# Side-chain replacements in a minibinder for methylated-DNA--protein-cysteine methyltransferase

Our target is methylated-DNA--protein-cysteine methyltransferase: MRLFFKYMPSPVGVLRLVAHDQALVAVLWENENPKRVRLAELVEQNQHPILLETEKQLSEYFSAKRQIFDLPLDFAGTDFQKQVWQALLQIPFGETRSYKDIALQIGNVKAVRAVGAANGKNPISIIAPCHRVVGANGKLVGFAGGLDNKDILLKLEKIAD

We start from this 88-residue minibinder: SESKIEELLAAGKVDEATDMVASNEEVSELLSRDQMKELVLVVIEIKNAQKGPGAGDPALDDGYDYAVDQGYSEKQADAFFDYVKSQL

The predicted pose of the binder on its target:
Amino acid sequence: MRLFFKYMPSPVGVLRLVAHDQALVAVLWENENPKRVRLAELVEQNQHPILLETEKQLSEYFSAKRQIFDLPLDFAGTDFQKQVWQALLQIPFGETRSYKDIALQIGNVKAVRAVGAANGKNPISIIAPCHRVVGANGKLVGFAGGLDNKDILLKLEKIAD
Amino acid sequence: SESKIEELLAAGKVDEATDMVASNEEVSELLSRDQMKELVLVVIEIKNAQKGPGAGDPALDDGYDYAVDQGYSEKQADAFFDYVKSQL
């Protein structure tokens, strides 16, 4: 399937938005590890309707005018990974969860570390809010976009450090 | 036809898998036994959660990213996961 991308400036660096004809497939970081999210060949398309709508909604989010995204999403991964990423979508703006909370939510209480691994593989950053998953005591733990960017997102959502 | 490390990981033999990894000098120089055990545990958890065709390959890639996310250096993660891959 043909994948299209555009760049988007943001407070957390230049994002790369990726979509096919029907859905958003990825939101990638400026310093993205190319092995974290494996994608087919990308073609730049700055007028793609889904990419334009994604950019609009992200701009509204960064301006504190949007808390909920309304975009078609297509997660590619294992069934377990998709369960984790779908659970991320349930975390409200301004709230956090631990990896253990997510493991409980998906009914797999023995998979706390596996949930952490799936959270790090999240292909649709920010919109599937992997940044809202934090350590049990509220401490920032590793993040694919870097801890500085995680802190920016959490401060935008007014989550106490 | 399965390798020894694959058998141990599939059976959830945490201490035995950790012992096998600890026998490698490079891994033991870079990681404590507790760190090796944590990485063994994350691989086992991912394999159990993602059972099905091809689950082994995603478990090692996902485990590597988990290690970096938890603050392990690339040298530490490379040593552990390169050794495990070499034994498959």
């Amino acid at each position: 399937m043909r994948l299209f991308f555009k760049y988007m400036p943001s407070p957390v660096g230049v994002l790369r938005l990726v979509a096919h004809d029907q859905a958003l497939v990825a939101v990638l970081w400026e310093n993205e590890n190319p092995k974290r999210v494996r994608l087919a060949e990308l073609v730049e398309q700055n007028q793609h309707p889904i990419l334009l709508e994604t950019e609009k909604q992200l701009s509204e989010y960064f301006s504190a005018k949007r808390q909920i995204f309304d975009l078609p999403l297509d997660f590619a991964g294992t069934d377990f990974q998709k369960q984790v990423w779908q659970a991320l979508l349930q975390i409200p703006f301004g709230e956090t969860r631990s990896y253990k909370d997510i493991a409980l939510q998906i009914g797999n209480v023995k998979a706390v570390r596996a949930v952490g691994a799936a959270n790090g593989k999240n292909p649709i950053s920010i919109i599937a809010p992997c940044h809202r998953v934090v350590g049990a005591n509220g401490k920032l733990v590793g993040f694919a976009g870097g801890l500085d960017n995680k802190d920016i997102l959490l401060k935008l959502e007014k989550i106490a450090d | 036809s399965e390798s020894k490390i694959e058998e141990l990981l599939a059976a959830g033999k945490v201490d035995e898998a950790t012992d096998m990894v600890a026998s490698n000098e490079e891994v033991s120089e870079l990681l404590s036994r507790d760190q090796m055990k944590e990485l063994v545990l994350v691989v086992i958890e991912i394999k159990n959660a993602q059972k099905g065709p091809g689950a082994g390959d995603p478990a090692l890639d996902d485990g590597y990213d988990y290690a970096v996310d938890q603050g392990y250096s690339e040298k530490q993660a490379d040593a552990f996961f390169d050794y495990v891959k070499s034994q498959l």

Every structure and effect here comes from comparing computed models of the complex, and none is measured.

## 1. Position 45

We begin with aspartate in place of the binder's Glu45. This is predicted to weaken binding, so the starting design remains our baseline.

Glu45 forms a salt bridge with the target's Arg113 and hydrogen bonds to the backbone of that arginine and neighboring Ala114. Aspartate keeps the charge but is a carbon shorter, so it may lack the reach. We cannot check, because this variant has no reliably modelled position on the target.

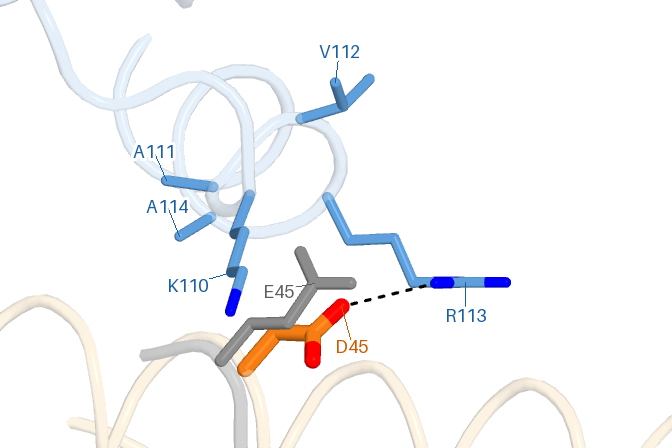
Aspartate (orange) in place of Glu45 (gray), with target residues Lys110 through Ala114 in blue. Dashes in these pictures mark polar contacts in a single prediction; some don't hold up in repeat predictions, and the text doesn't count them.

## 2. Position 62

Next comes tyrosine in place of the binder's Asp62. It is predicted to impair binding severely, and we keep the aspartate.

Asp62 pairs with the target's Lys121 and hydrogen bonds to its Gln81. A bulky, neutral tyrosine cannot supply that salt bridge, which may explain the loss, though the new complex is too uncertain to inspect.

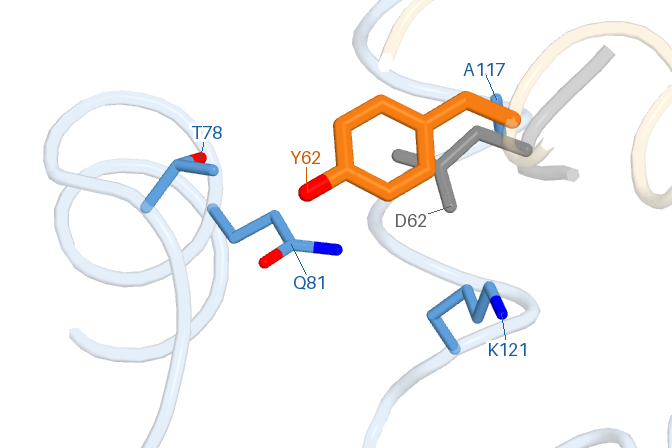
Tyrosine in place of Asp62, with the target's Thr78, Gln81, Ala117 and Lys121.

## 3. Positions 50 and 66

Now the binder takes asparagine in place of Gln50 and tryptophan in place of Tyr66. Together they are predicted to strengthen binding greatly, and both enter the baseline.

Asn50, in a loop, still rests against the target's Thr78 and Phe80 and adds a hydrogen bond to the threonine. On helix 5, the broader ring of Trp66 keeps contact with the target's Arg113 and Ala117 while extending to Gly116. Either replacement, or both, could be responsible.

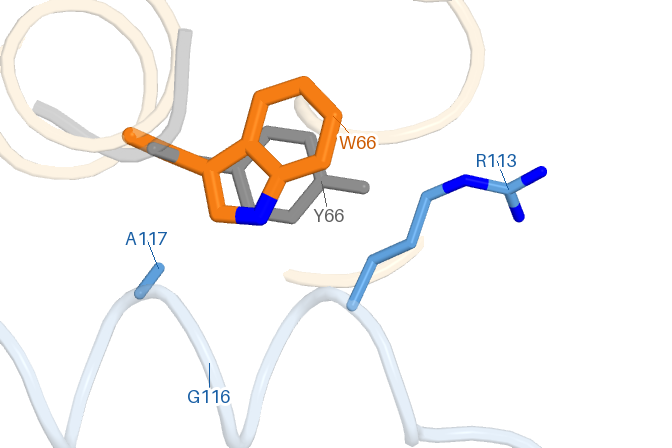
Tryptophan in place of Tyr66, with the target's Arg113, Gly116 and Ala117.

## 4. Positions 42 and 54

This step gives the binder glutamate in place of Val42 and asparagine in place of Gly54. Binding is predicted to weaken sharply, so neither stays.

Val42, on helix 4, lies against the target's Arg113, while Gly54, in the loop, only grazes its Asp79. Losing valine's nonpolar surface or glycine's flexibility could be costly, but we have no dependable structure of the variant to decide.

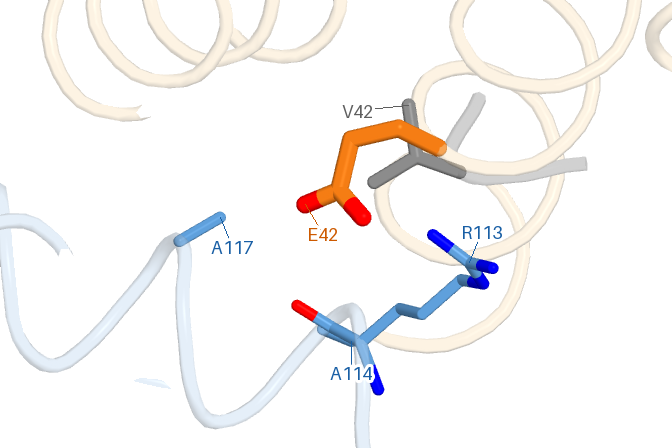
Glutamate in place of Val42, with the target's Arg113, Ala114 and Ala117.

## 5. Positions 49 and 53

What about isoleucine in place of the binder's Ala49, with arginine in place of Pro53? The pair is predicted to impair binding heavily, and the baseline stands.

Ile49 keeps alanine's contact with the target's Phe80 and also reaches Ala114, while Arg53 finds no lasting partner. Meanwhile, the binder's Asn50 loses both its hydrogen bond and its packing. Added bulk or the missing proline may be shifting the loop.

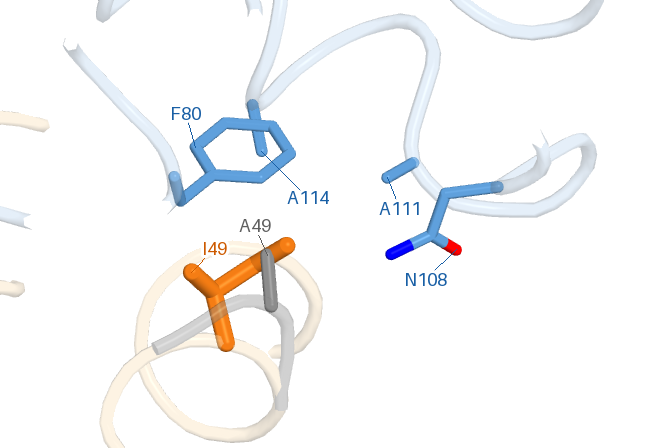
Isoleucine in place of Ala49, with the target's Phe80, Asn108, Ala111 and Ala114.

## 6. Positions 50 and 53

Here we have glutamate in place of both Asn50 and Pro53 in the binder. Predicted binding is essentially unchanged, and we adopt neither.

Glu50 preserves the hydrogen bond to the target's Thr78 and the packing around it. Glu53 brings a negative charge near the target's like-charged Asp79. Elsewhere on the binder, Glu45 gains contacts while Pro58, Asp61 and Asp62 lose some, so the effects may cancel.

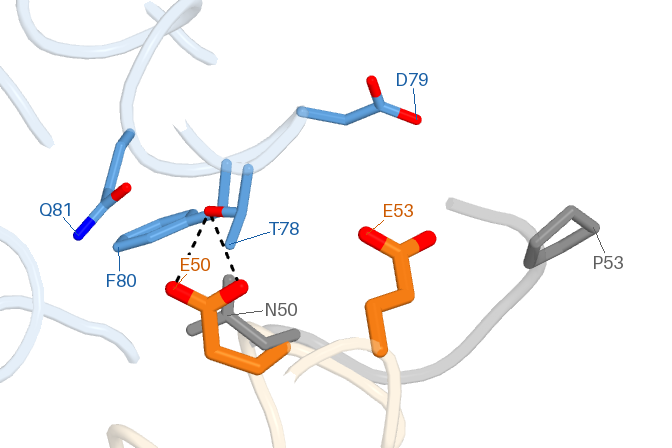
Glutamate in place of Asn50 and Pro53, with target residues Thr78 through Gln81.

## 7. Position 50

Alanine in place of the binder's Asn50 is predicted to weaken binding, so asparagine stays.

The small methyl group cannot hydrogen bond, and it makes no steady contact with the target's Thr78 or Phe80. The shifts elsewhere largely repeat those of step 6, which carried no net penalty. That points to the lost contacts at position 50 as the likely cause.

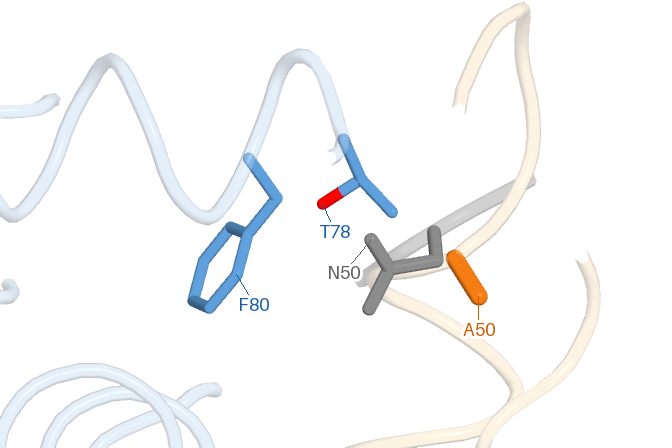
Alanine in place of Asn50, with the target's Thr78 and Phe80.

## 8. Positions 53 and 66

We turn to glycine in place of the binder's Pro53 and phenylalanine in place of Trp66. These are predicted to impair binding and are set aside.

Glycine, like proline, only brushes the target's Asp79. Phenylalanine still meets the target's Arg113 and Ala117 but misses Gly116. A smaller ring or a looser loop could account for the result, and this step cannot separate them.

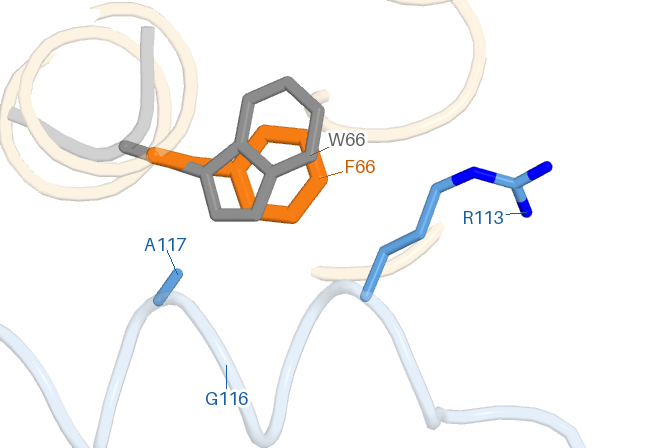
Phenylalanine in place of Trp66, with the target's Arg113, Gly116 and Ala117.

## 9. Position 58

Next is arginine in place of Pro58, on the binder's helix 5. This replacement is predicted to improve binding, and it joins the baseline.

Both side chains lie against the target's Thr78. Farther away, the binder's Glu45 gains contact with the target's Ala111 and a hydrogen bond to the backbone of Val112, while the binder's Asp61, Asp62 and Asp69 give up some contacts. Similar shifts appeared in steps 6 and 7, so the contacts do not readily explain the gain.

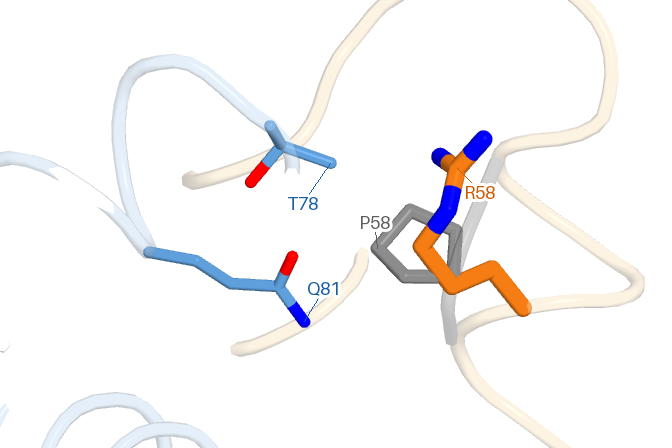
Arginine in place of Pro58, with the target's Thr78 and Gln81.

## 10. Position 56

With leucine in place of the binder's Gly56, predicted binding stays about level, and the baseline keeps glycine.

Neither residue holds a contact with the target from this spot on helix 5, so the added nonpolar side chain apparently has little to act on.

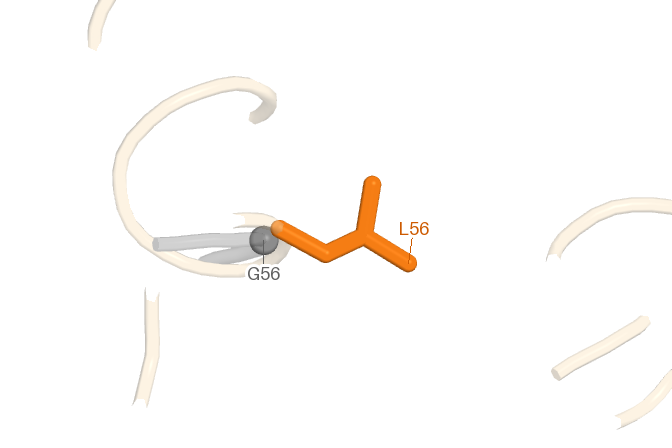
Leucine in place of Gly56, with no target residue near enough to be drawn.

## 11. Positions 41 and 49

On the binder's helix 4, we try tryptophan in place of Leu41 and leucine in place of Ala49. The combination is predicted to weaken binding greatly, and we drop it.

Trp41 still leans on the target's Arg113, and Leu49 touches its Ala111 as well as Phe80. Although other contacts appear, the binder's Glu45 loses its hydrogen bond to the target's Val112 backbone. Perhaps the larger side chains change how the helix sits.

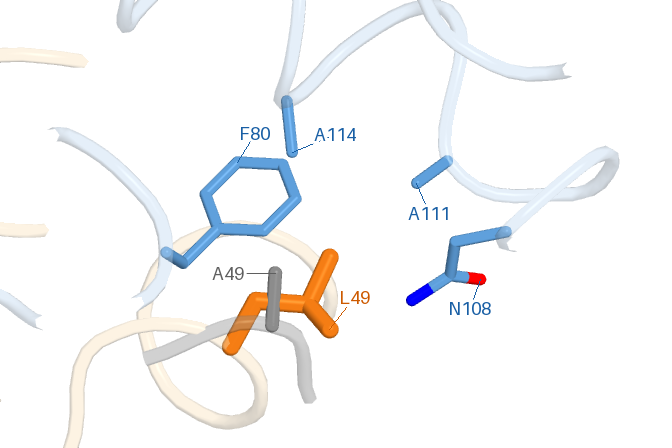
Leucine in place of Ala49, with the target's Phe80, Asn108, Ala111 and Ala114.

## 12. Position 66

Now consider phenylalanine in place of the binder's Trp66, on its own. It is predicted to impair binding, leaving the baseline as it is.

This time phenylalanine touches the same target residues as tryptophan: Arg113, Gly116 and Ala117. Its smaller ring may cover them less well, though the contacts alone do not show why it falls short. This replacement could also account for the loss in step 8.

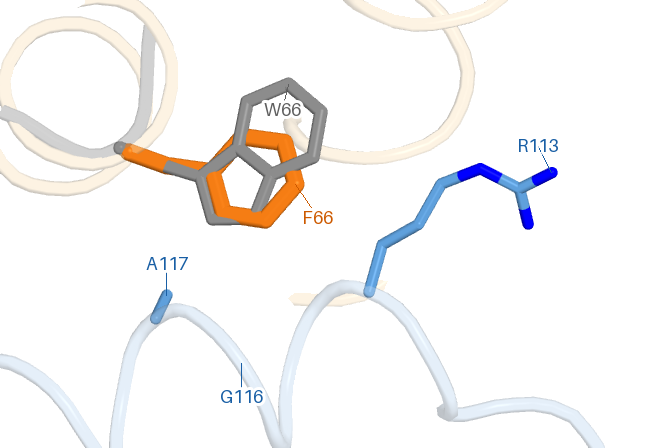
Phenylalanine in place of Trp66, beside the target's Arg113, Gly116 and Ala117.

## 13. Positions 49 and 50

The binder next receives glutamine in place of Ala49 and tyrosine in place of Asn50. Binding is predicted to weaken markedly, and neither is kept.

Gln49 stays against the target's Phe80 and adds a hydrogen bond to its Asn108. Tyr50 still touches the target's Thr78, but loses the hydrogen bond there and the contact with Phe80. The new bond apparently cannot offset those losses or the extra bulk.

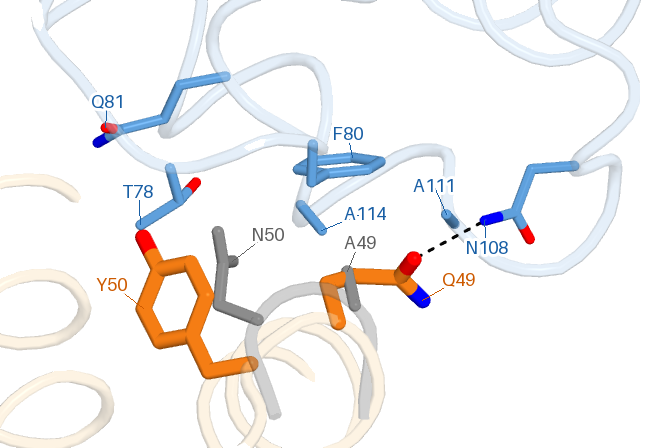
Glutamine in place of Ala49 and tyrosine in place of Asn50, with target residues including Thr78, Phe80 and Asn108.

## 14. Positions 41 and 69

Take phenylalanine in place of the binder's Leu41, with glutamate in place of Asp69. This step is predicted to impair binding severely, so the baseline holds.

Phe41 maintains the contact with the target's Arg113. On helix 5, Asp69 makes a backbone-to-backbone hydrogen bond with the target's Gly142, whereas Glu69 merely skims that region. The longer side chain may prevent a close approach, though the ring at 41 could contribute to the loss.

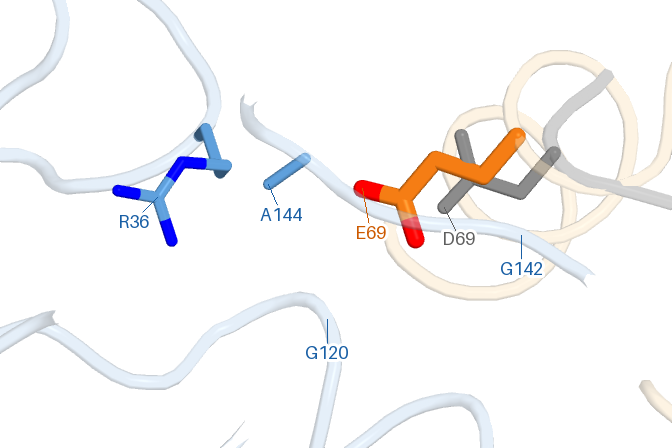
Glutamate in place of Asp69, with the target's Arg36, Gly120, Gly142 and Ala144.

## 15. Positions 45 and 69

Here the binder has aspartate in place of Glu45 and glutamate in place of Asp69. The exchange is predicted to weaken binding sharply and is not carried forward.

Asp45 retains the salt bridge with the target's Arg113 but loses the hydrogen bonds to the backbone of Val112, Arg113 and Ala114. Glu69 again lacks the bond to the target's Gly142, and the binder's Trp66 parts from Arg113. Since the charges are unchanged, side-chain length seems to matter.

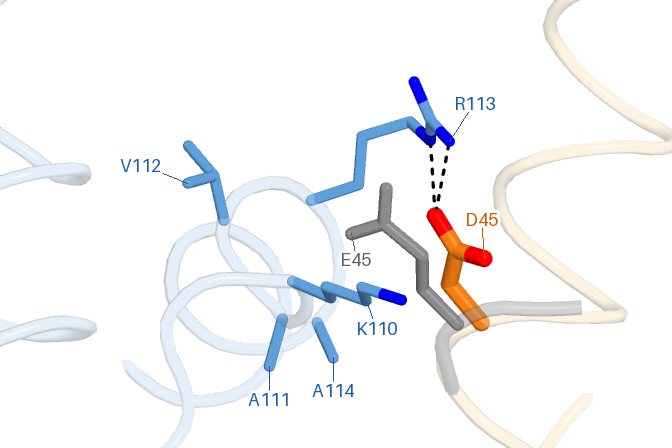
Aspartate in place of Glu45, with target residues Lys110 through Ala114.

## 16. Positions 56 and 66

Now we combine leucine in place of the binder's Gly56 with glutamate in place of Trp66. They are predicted to strengthen binding, and both enter the baseline.

Leu56 again has no steady target contact and made little difference alone in step 10, so glutamate is the likely contributor. Glu66 lies against the target's Gly116 and Ala117 and hydrogen bonds to the alanine's backbone. It gives up tryptophan's contact with the target's Arg113, which now forms a salt bridge with the binder's Glu38. These polar gains may outweigh losing the ring and the contact between the binder's Arg58 and the target's Thr78.

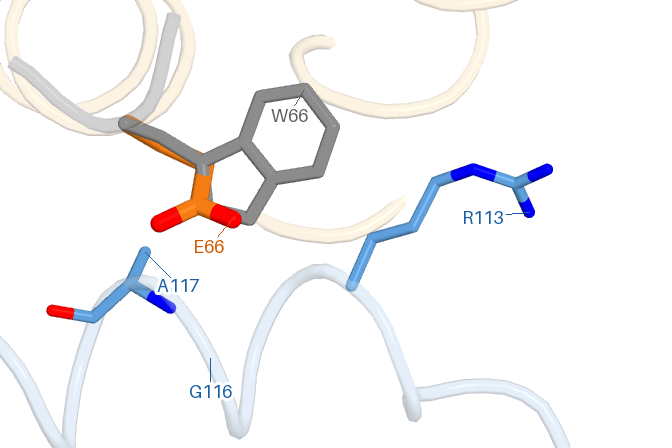
Glutamate in place of Trp66, with the target's Arg113, Gly116 and Ala117.

## What this target wants from a binder

The best design in the series comes from step 16: SESKIEELLAAGKVDEATDMVASNEEVSELLSRDQMKELVLVVIEIKNANKGPGALDRALDDGYDEAVDQGYSEKQADAFFDYVKSQL

It differs from the start by carrying Asn50, Leu56, Arg58 and Glu66. Together these are predicted to improve binding greatly, and the interface is modelled with confidence.

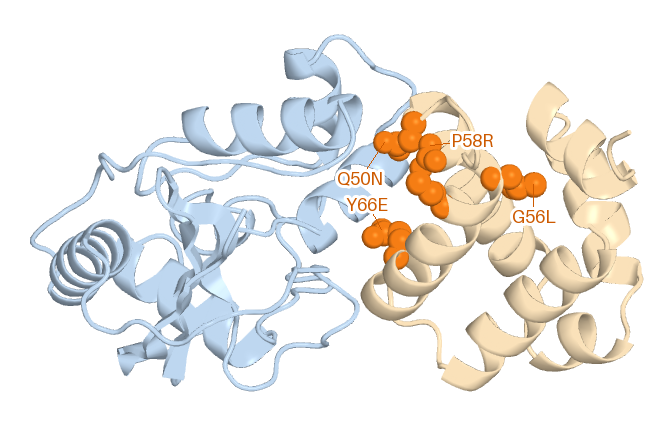
The whole final complex, with the target pale blue, the binder pale orange and side chains that differ from the start as orange spheres.

So what do the predictions favor? On the binder's helix 4, they favor a glutamate at 45, long enough to reach the target's backbone from Val112 to Ala114 while pairing with Arg113. The binder's Glu38, Leu41 and Val42 surround that arginine, Ile46 adds nonpolar packing, and small Ala49 meets the target's Phe80. Binder position 50 does best with a polar side chain that hydrogen bonds to the target's Thr78 while touching Phe80.

On helix 5, the favored binder is acidic: Asp62 and Asp65 pair with the target's Lys121, and Glu66 and Asp69 hydrogen bond to the target's backbone. Arginine is preferred to proline at 58, and position 56 appears tolerant.

The predictions argue against aspartate at 45, alanine at 50, tyrosine at 62 and phenylalanine at 66. They also discourage larger residues at 41 and 49 and glutamate at 42 or 69, although we have seen those only alongside other replacements.